# Nanobody design against a bacterial response regulator

The target is a bacterial response regulator, or possibly one domain of it.

Target sequence: MAESPHVLIVDDSARMVALLKRWLERADFRVTGVTTIQEAFAFLDNHVTDWVITDVMLPTGDGMDILERARVQQPGAKVVVMTAFGSQATRQRALSLGAYAFLSKPFSSQALLAILTRSADAADSS

Starting nanobody, numbered sequentially along the chain: QVQLVESGGGLVQVGGSLRLSCVVSGSISNIIYMGWYRQAPGKRREMVADILGETDTNYAGSVKGRFTISRDNAKKTSYLQMNNVKPEDTGVYYCRLATGNNYWGQGTQVTVSS

This is the structural model for those sequences.
């Protein structure tokens, strides 16, 4: 049985995690939210995910480390990096490390869903 | 249980118009994304137009200004209005619905003749 794609959300704000989870579950994604880098690493080491959405600035560590860990542990997963204080340099660093996309906070549900639904993975079906 | 059925394809003269429809059937309550793709002989399938939500449309450069995508949520239907068609518009047109999963129709042939 095919399951909906899974998304791991990493953000130190429980309110942000709850908001993103609500948006994505309404769009038929399965969602796990965590608030620390240690929880994110534990998830990536033990569970499969199709998407990772991570804040760059975490009190418990650097979200770029989550991006790098996901690239190693889950090379098929797509990683979206978000931040309230992104610069062009931060964006370029995330993309050079293999981020699928970069979002500046605040962003709308439509901006996030565009990334997840307009992806380049539309393959031939014959 | 979700199915997409395209219709409205056929033969159309250069400069003419055609309207494609994609009807979604089955149990689905929140249609976020609907898109139209096409595949010409010997080419990869390419995006033609899509709509995210109700108003966020996007078009391939080759069709901008000639094609219009719209949707009718009550009928669970997406439309592709094709105006001023050109020979390079010939191909099989596929509807795509994305929620968390991707759903594709079986396609409808559009052939542009001079």
């Amino acid at each position: 049985m095919a399951e909906s794609p899974h998304v791991l959300i990493v953000d130190d704000s429980a309110r942000m995690v709850a908001l993103l989870k609500r948006w994505l579950e309404r769009a038929d994604f399965r969602v796990t939210g965590v608030t620390t880098i240690q929880e994110a690493f534990a998830f990536l080491d033990n569970h499969v995910t199709d998407w990772v959405i991570t804040d760059v600035m975490l009190p418990t560590g650097d979200g770029m480390d989550i991006l790098e860990r996901a690239r190693v542990q889950q090379p098929g997963a797509k990683v979206v990096v978000m931040t309230a204080f992104g610069s062009q340099a931060t964006r370029q660093r995330a993309l050079s490390l293999g981020a699928y996309a970069f979002l500046s906070k605040p962003f709308s549900s439509q901006a996030l869903l565009a990334i997840l639904t307009r992806s380049a993975d539309a393959a031939d079906s014959s | 249980q979700v199915q997409l059925v395209e219709s409205g394809g056929g033969l159309v003269q250069v400069g003419g118009s055609l309207r494609l429809s994609c009807v979604v059937s089955g149990s689905i309550s929140n249609i976020i994304y609907m898109g139209w793709y096409r595949q010409a002989p010997g080419k990869r399938r390419e995006m033609v137009a899509d709509i995210l939500g109700e108003t966020d449309t996007n078009y391939a450069g080759s069709v901008k200004g000639r094609f219009t995508i719209s949707r009718d949520n009550a009928k669970k239907t997406s439309y592709l209005q094709m105006n001023n068609v050109k020979p390079e518009d010939t191909g099989v047109y596929y509807c795509r619905l994305a929620t968390g999963n991707n759903y594709w129709g079986q396609g409808t042939q559009v052939t542009v003749s001079s």

All structures and binding outcomes here are predictions drawn from modeled interfaces, not measurements.

## The CDR loops

What does S29Y do to the starting nanobody, the initial template, whose CDR1 residue S29 has no consistent contact with the target?

Prediction: Binding is essentially unchanged, and the template stays. Y29 only grazes target R26, probably too lightly for the larger ring to matter.

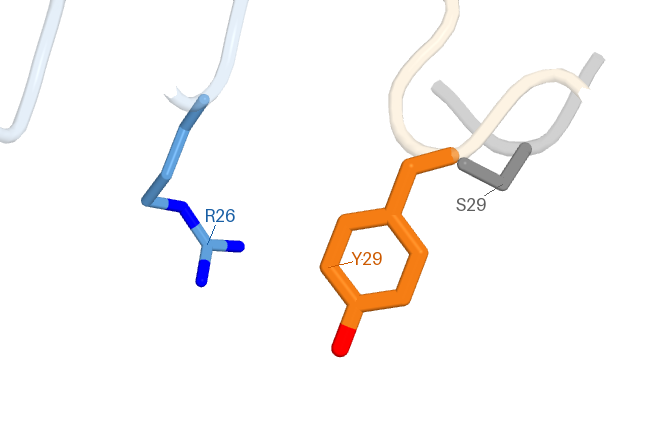
S29Y near target R26, with the old side chain gray, the new one orange and target residues blue. In every panel, a dashed line is a polar contact in that particular model; some don't hold up in repeat predictions, and the text doesn't count them.

How does I32R/L52V/T57A/G100S fare? I32 rests against target A27 and L113, and L52 against target Q110 and A114. T57 skims target R118, while G100 forms a backbone-to-backbone hydrogen bond with target A27.

Prediction: This design is expected to be a much weaker binder and is dropped. It cannot be placed reliably on the target. A charge facing a hydrophobic patch and the loss of glycine's flexibility are both plausible causes, but neither is isolated.

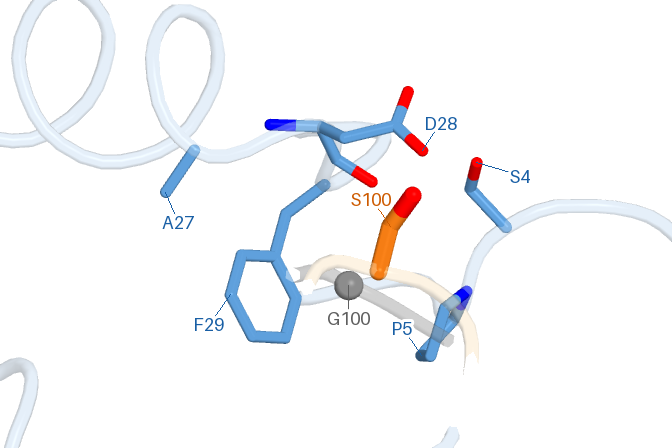
G100S overlaid on the template's pose, near target P5, A27 and D28.

## CDR3, CDR1 and the target's loop at D28

What follows from T99M/N101R in CDR3? T99 lightly brushes target A27, D28, F29 and T117, and N101 does the same with target E3, S4, P5 and D28.

Prediction: The pair is predicted to boost binding, and this becomes the template. M99 settles against target A27 and D28. R101 lies along target E3 and S4, hydrogen-bonds to S4 and forms a salt bridge with D28. Longer side chains seem to close a gap, and arginine suits this acidic patch, though the two mutations share the credit.

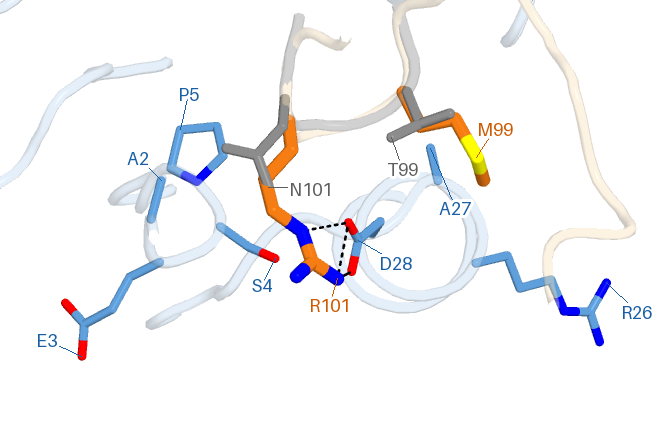
T99M and N101R beside target E3, S4, A27 and D28.

What about S29Y on this template, where S29 still has no regular partner on the target?

Prediction: Expected binding holds about level, so serine stays. Y29 finds no lasting contact either.

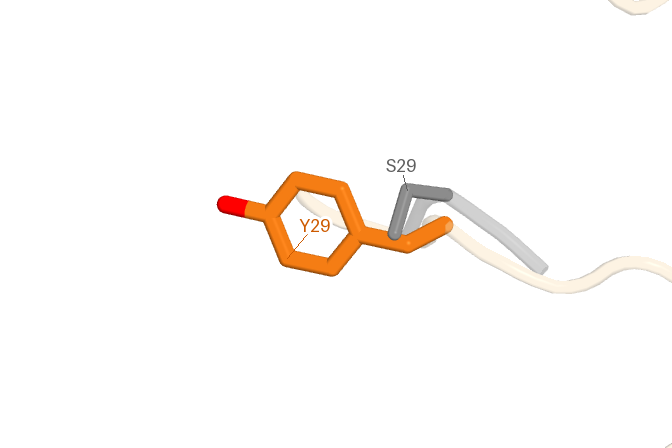
S29Y, with no target residue close enough to be drawn.

What is the effect of G100S/R101D? G100 bonds to the backbone of target A27, and R101 engages target E3, S4 and D28.

Prediction: These mutations are predicted to diminish binding sharply and are discarded. No dependable complex emerges. Aspartate would replace a salt bridge with repulsion from target D28, and serine may also disturb the loop's backbone.

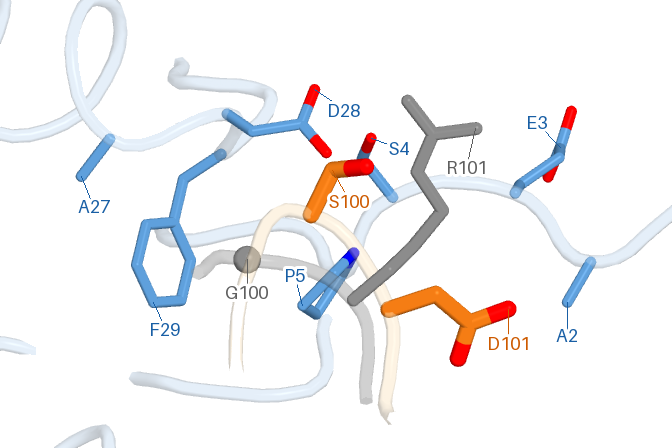
G100S and R101D overlaid on the template's pose, near target E3, A27 and D28.

## CDR2, CDR1 and the target helices

How does N58D play out, given that N58 in CDR2 makes only glancing contact with target R118?

Prediction: A far weaker binder is expected, with no credible binding position, so N58 stays. The contacts do not explain this, since an acid near an arginine would ordinarily look favorable.

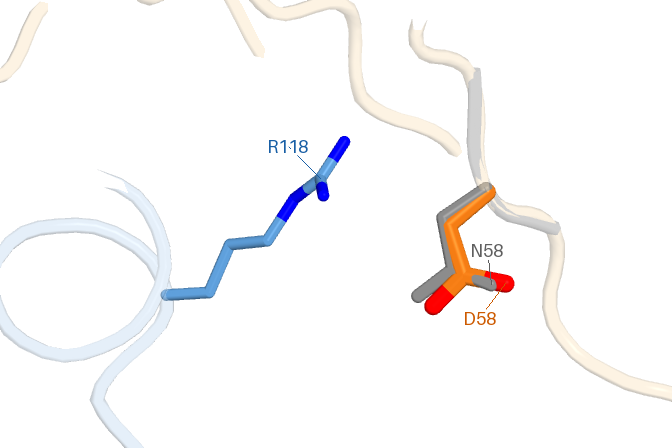
N58D overlaid on the template's pose, near target R118.

What happens with L52I, where the CDR2 leucine leans on target Q110 and A114?

Prediction: The design is expected to be a stronger binder and takes over as the template. I52 keeps both contacts and also reaches target R118. Elsewhere, R101 gains a backbone hydrogen bond to target D28, while R96 loses contact with target A122. Leucine and isoleucine are equal in size and both hydrophobic, so the gain probably comes from how the shape fits the helix.

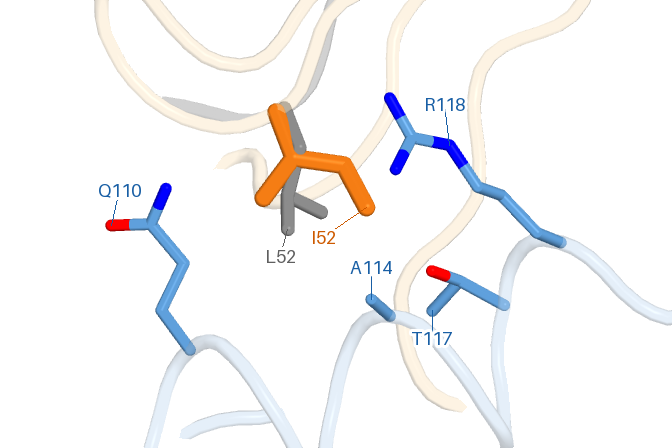
L52I against target Q110, A114 and R118.

Where does S29Y/N30E/I32V/T55D lead? S29 and T55 have no stable target contacts. N30 touches and hydrogen-bonds to target R26, and I32 meets target A27, L113 and T117.

Prediction: Together they are predicted to boost binding, and all four enter the template. E30 forms a salt bridge with target R26 and a hydrogen bond between their backbones. V32 keeps target L113 and T117, Y29 now rests on target D28, and D55 remains uninvolved. M99 loses its contacts with target A27 and D28. The new charge pair is an appealing explanation, but no single mutation can be credited.

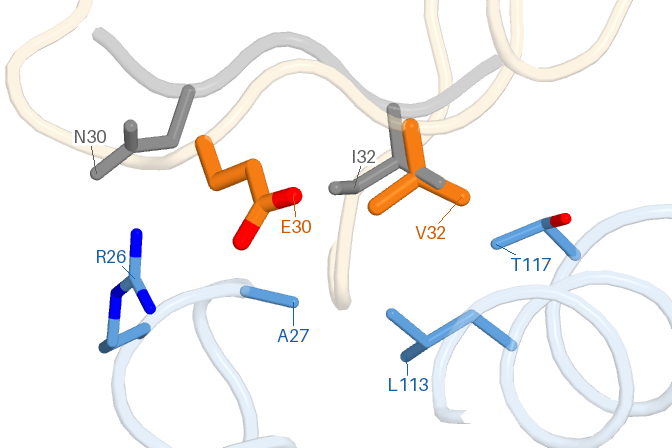
N30E and I32V beside target R26, A27, L113 and T117.

What comes of D50W/I52N/D56Q/G100W? D50 and D56 each form a salt bridge with target R118, I52 covers target Q110, A114 and R118, and G100 bonds to the backbone of target A27.

Prediction: Expected binding falls steeply, and the template is retained. The model finds no convincing arrangement. Both acidic partners of target R118 are gone, a hydrophobic contact turns polar, and tryptophan may crowd the glycine site. Any of these could contribute.

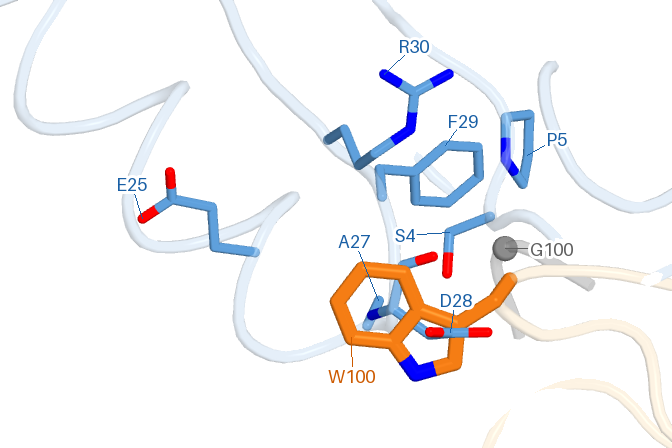
G100W overlaid on the template's pose, near target P5, A27, D28 and F29.

How does I52L compare, given that I52 spans target Q110, A114 and R118?

Prediction: Restoring leucine is predicted to diminish binding greatly, so isoleucine stays. L52 keeps target Q110 and A114 and adds a backbone hydrogen bond to Q110, but no longer reaches R118. Although M99 regains target D28, CDR1 loosens: Y29 leaves target D28, V32 leaves target T117, and E30 loses its backbone bond with target R26. The shape at position 52 appears to influence how the whole nanobody sits.

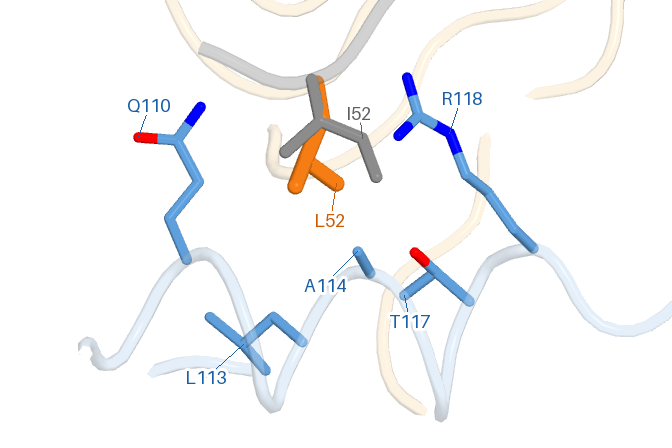
I52L beside target Q110, A114 and R118.

## Charged and small residues across the interface

What does V32L/D56N/R96Y/R101T do? V32 contacts target L113 and T117, and D56 pairs with target R118. R96 hydrogen-bonds to the backbone of target T117 and touches A122, while R101 holds target E3, S4 and D28.

Prediction: The result is expected to be a much weaker binder and is set aside. Its placement is uncertain. Removing the charges that pair with target R118 and D28 is a likely cost, though the other mutations may add to it.

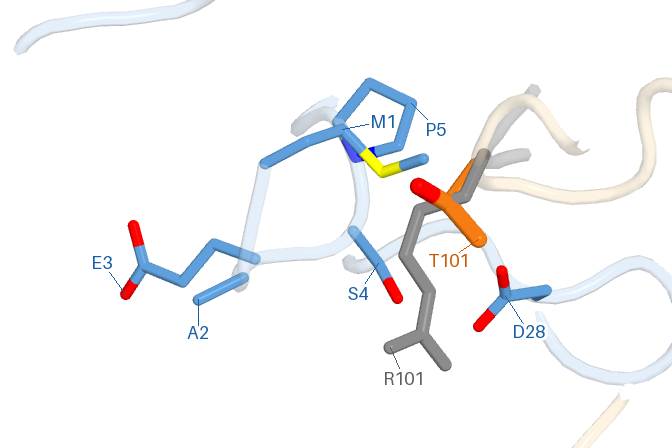
R101T overlaid on the template's pose, near target E3, S4 and D28.

How does E30H/G53Y/A98E/G100L turn out? E30 forms a salt bridge with target R26, G53 just reaches target Q110, A98 sits against target T117, and G100 bonds to the backbone of target A27.

Prediction: A large drop in binding is predicted, with no well-defined complex, and the template stands. Small residues become bulky ones while the acid facing target R26 disappears, so crowding and lost charge pairing are both possible.

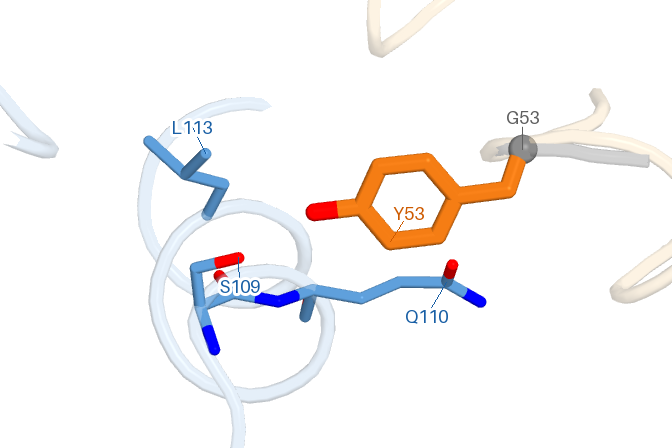
G53Y overlaid on the template's pose, near target S109, Q110 and L113.

What about A98F alone, at the CDR3 alanine whose methyl group meets target T117?

Prediction: Phenylalanine is predicted to diminish binding severely, so A98 is kept. No trustworthy binding position is found. A space that suits a methyl group probably cannot take an aromatic ring.

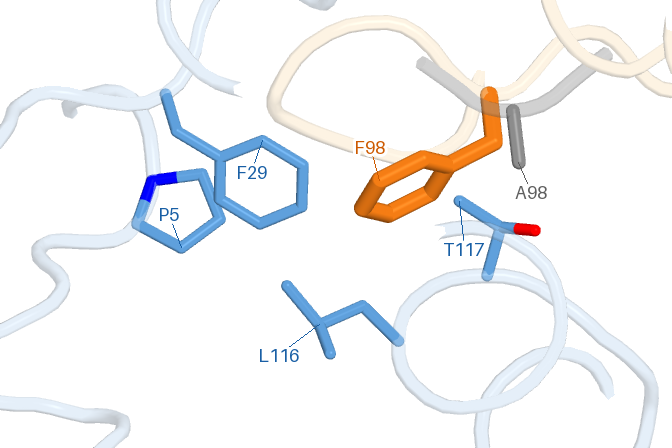
A98F near target P5, F29, L116 and T117.

What results from D50E/R101W? D50 forms a salt bridge with target R118, and R101 forms one with target D28 while also hydrogen-bonding to target S4.

Prediction: This is expected to be a far weaker binder, without a settled orientation, and it is not kept. Tryptophan cannot supply arginine's charge. Glutamate keeps the charge at position 50, but its extra length may misplace it.

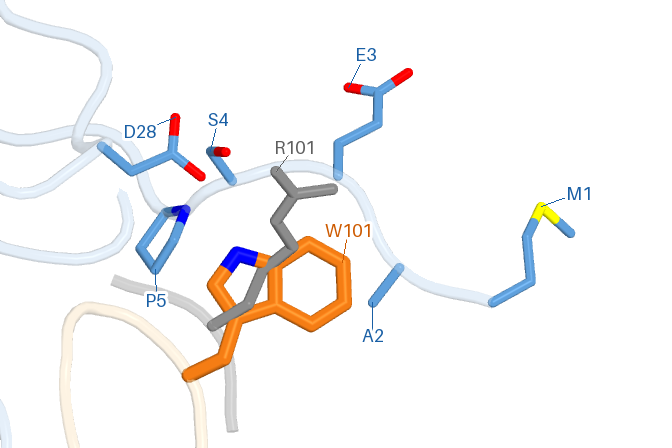
R101W near target E3, S4 and D28.

And D50E/A98S, where D50 pairs with target R118 and A98 lies against target T117?

Prediction: Expected binding drops heavily, and the template is unchanged. Conservative as both mutations look, the complex cannot be modeled with confidence. Either the longer acid or a polar hydroxyl at the snug alanine site could be responsible. D50E never appears alone, so its role stays open.

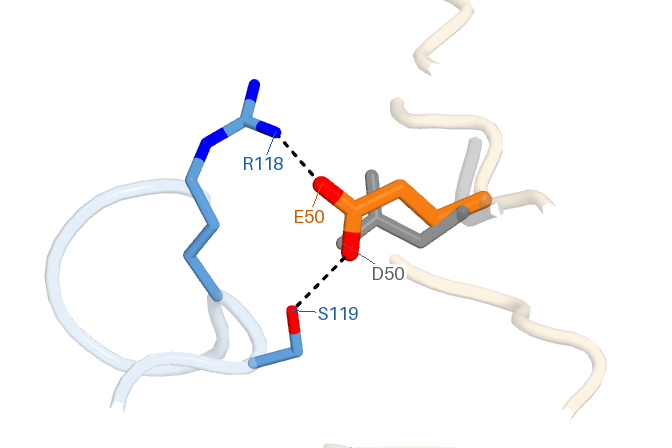
D50E beside target R118 and S119.

## Around target T117

What does V32F change, given that the CDR1 valine nestles against target L113 and T117?

Prediction: A weaker binder is expected, and valine stays. F32 keeps those contacts and adds target Q110 and A114, while M99 regains target A27. However, Y29 leaves target D28, E30 loses its backbone bond with target R26, and framework W104 leaves target A122. The ring probably gains local contact by shifting the rest of the nanobody.

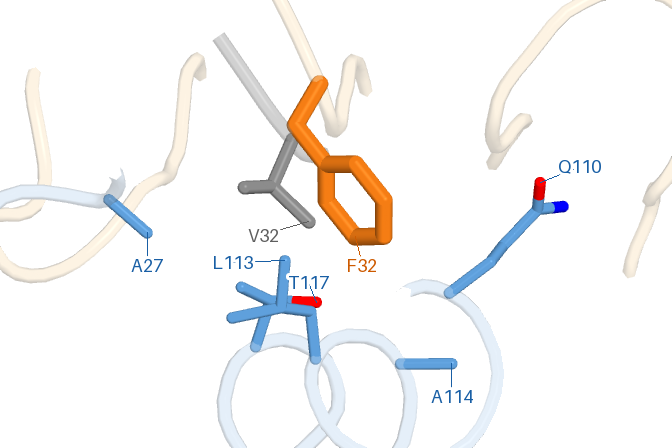
V32F among target Q110, L113, A114 and T117.

How does R96H fare, where the CDR3 arginine hydrogen-bonds to the backbone of target T117 and lies against A122?

Prediction: Histidine is predicted to diminish binding markedly and is not adopted. H96 loses the hydrogen bond and only skims target A122. A98 also parts from target T117, Y29 from target D28, and E30 from the backbone of target R26. Histidine is probably too short to replace arginine as an anchor.

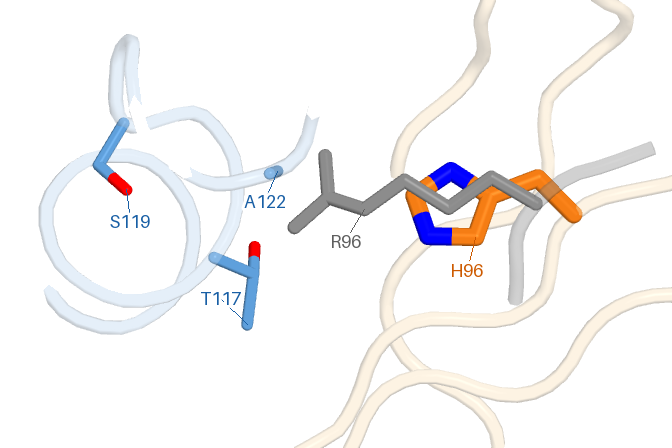
R96H near target T117, S119 and A122.

## What this target wants

The best design is the template carrying S29Y/N30E/I32V/L52I/T55D/T99M/N101R. It is expected to be a much stronger binder than the starting nanobody, though its modeled interface is only moderately confident.

Final sequence: QVQLVESGGGLVQVGGSLRLSCVVSGSIYEIVYMGWYRQAPGKRREMVADIIGEDDTNYAGSVKGRFTISRDNAKKTSYLQMNNVKPEDTGVYYCRLAMGRNYWGQGTQVTVSS

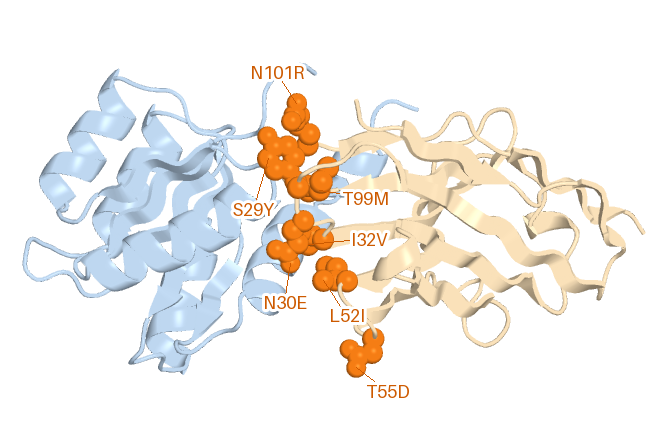
The final complex, with the target pale blue, the nanobody pale orange and side chains that differ from the start as orange spheres.

The predictions favor complementary charges spread across the interface. Nanobody D50 and D56 pair with target R118, E30 with target R26, R101 with target D28, and framework R44 with target D124. None of these pairs is tested in isolation.

Along the target helix from Q110 to R118, they favor closely fitted side chains on the nanobody: isoleucine over leucine at 52, a compact hydrophobic residue such as valine at 32, alanine at 98, and arginine at 96 to reach the backbone of target T117. Nanobody Y33 also lies against target T117 and R118, while framework Y37 and W104 cover target A123 and A122.

The predictions argue against phenylalanine at nanobody positions 32 and 98, histidine at 96, aspartate at 58, and combinations that strip away salt bridges. Glycine looks safest at 100, where the backbone bonds to target A27, although it is only ever replaced alongside other mutations. Above all, the predictions favor a side chain that preserves the fit of the whole nanobody over one that merely touches more of the target.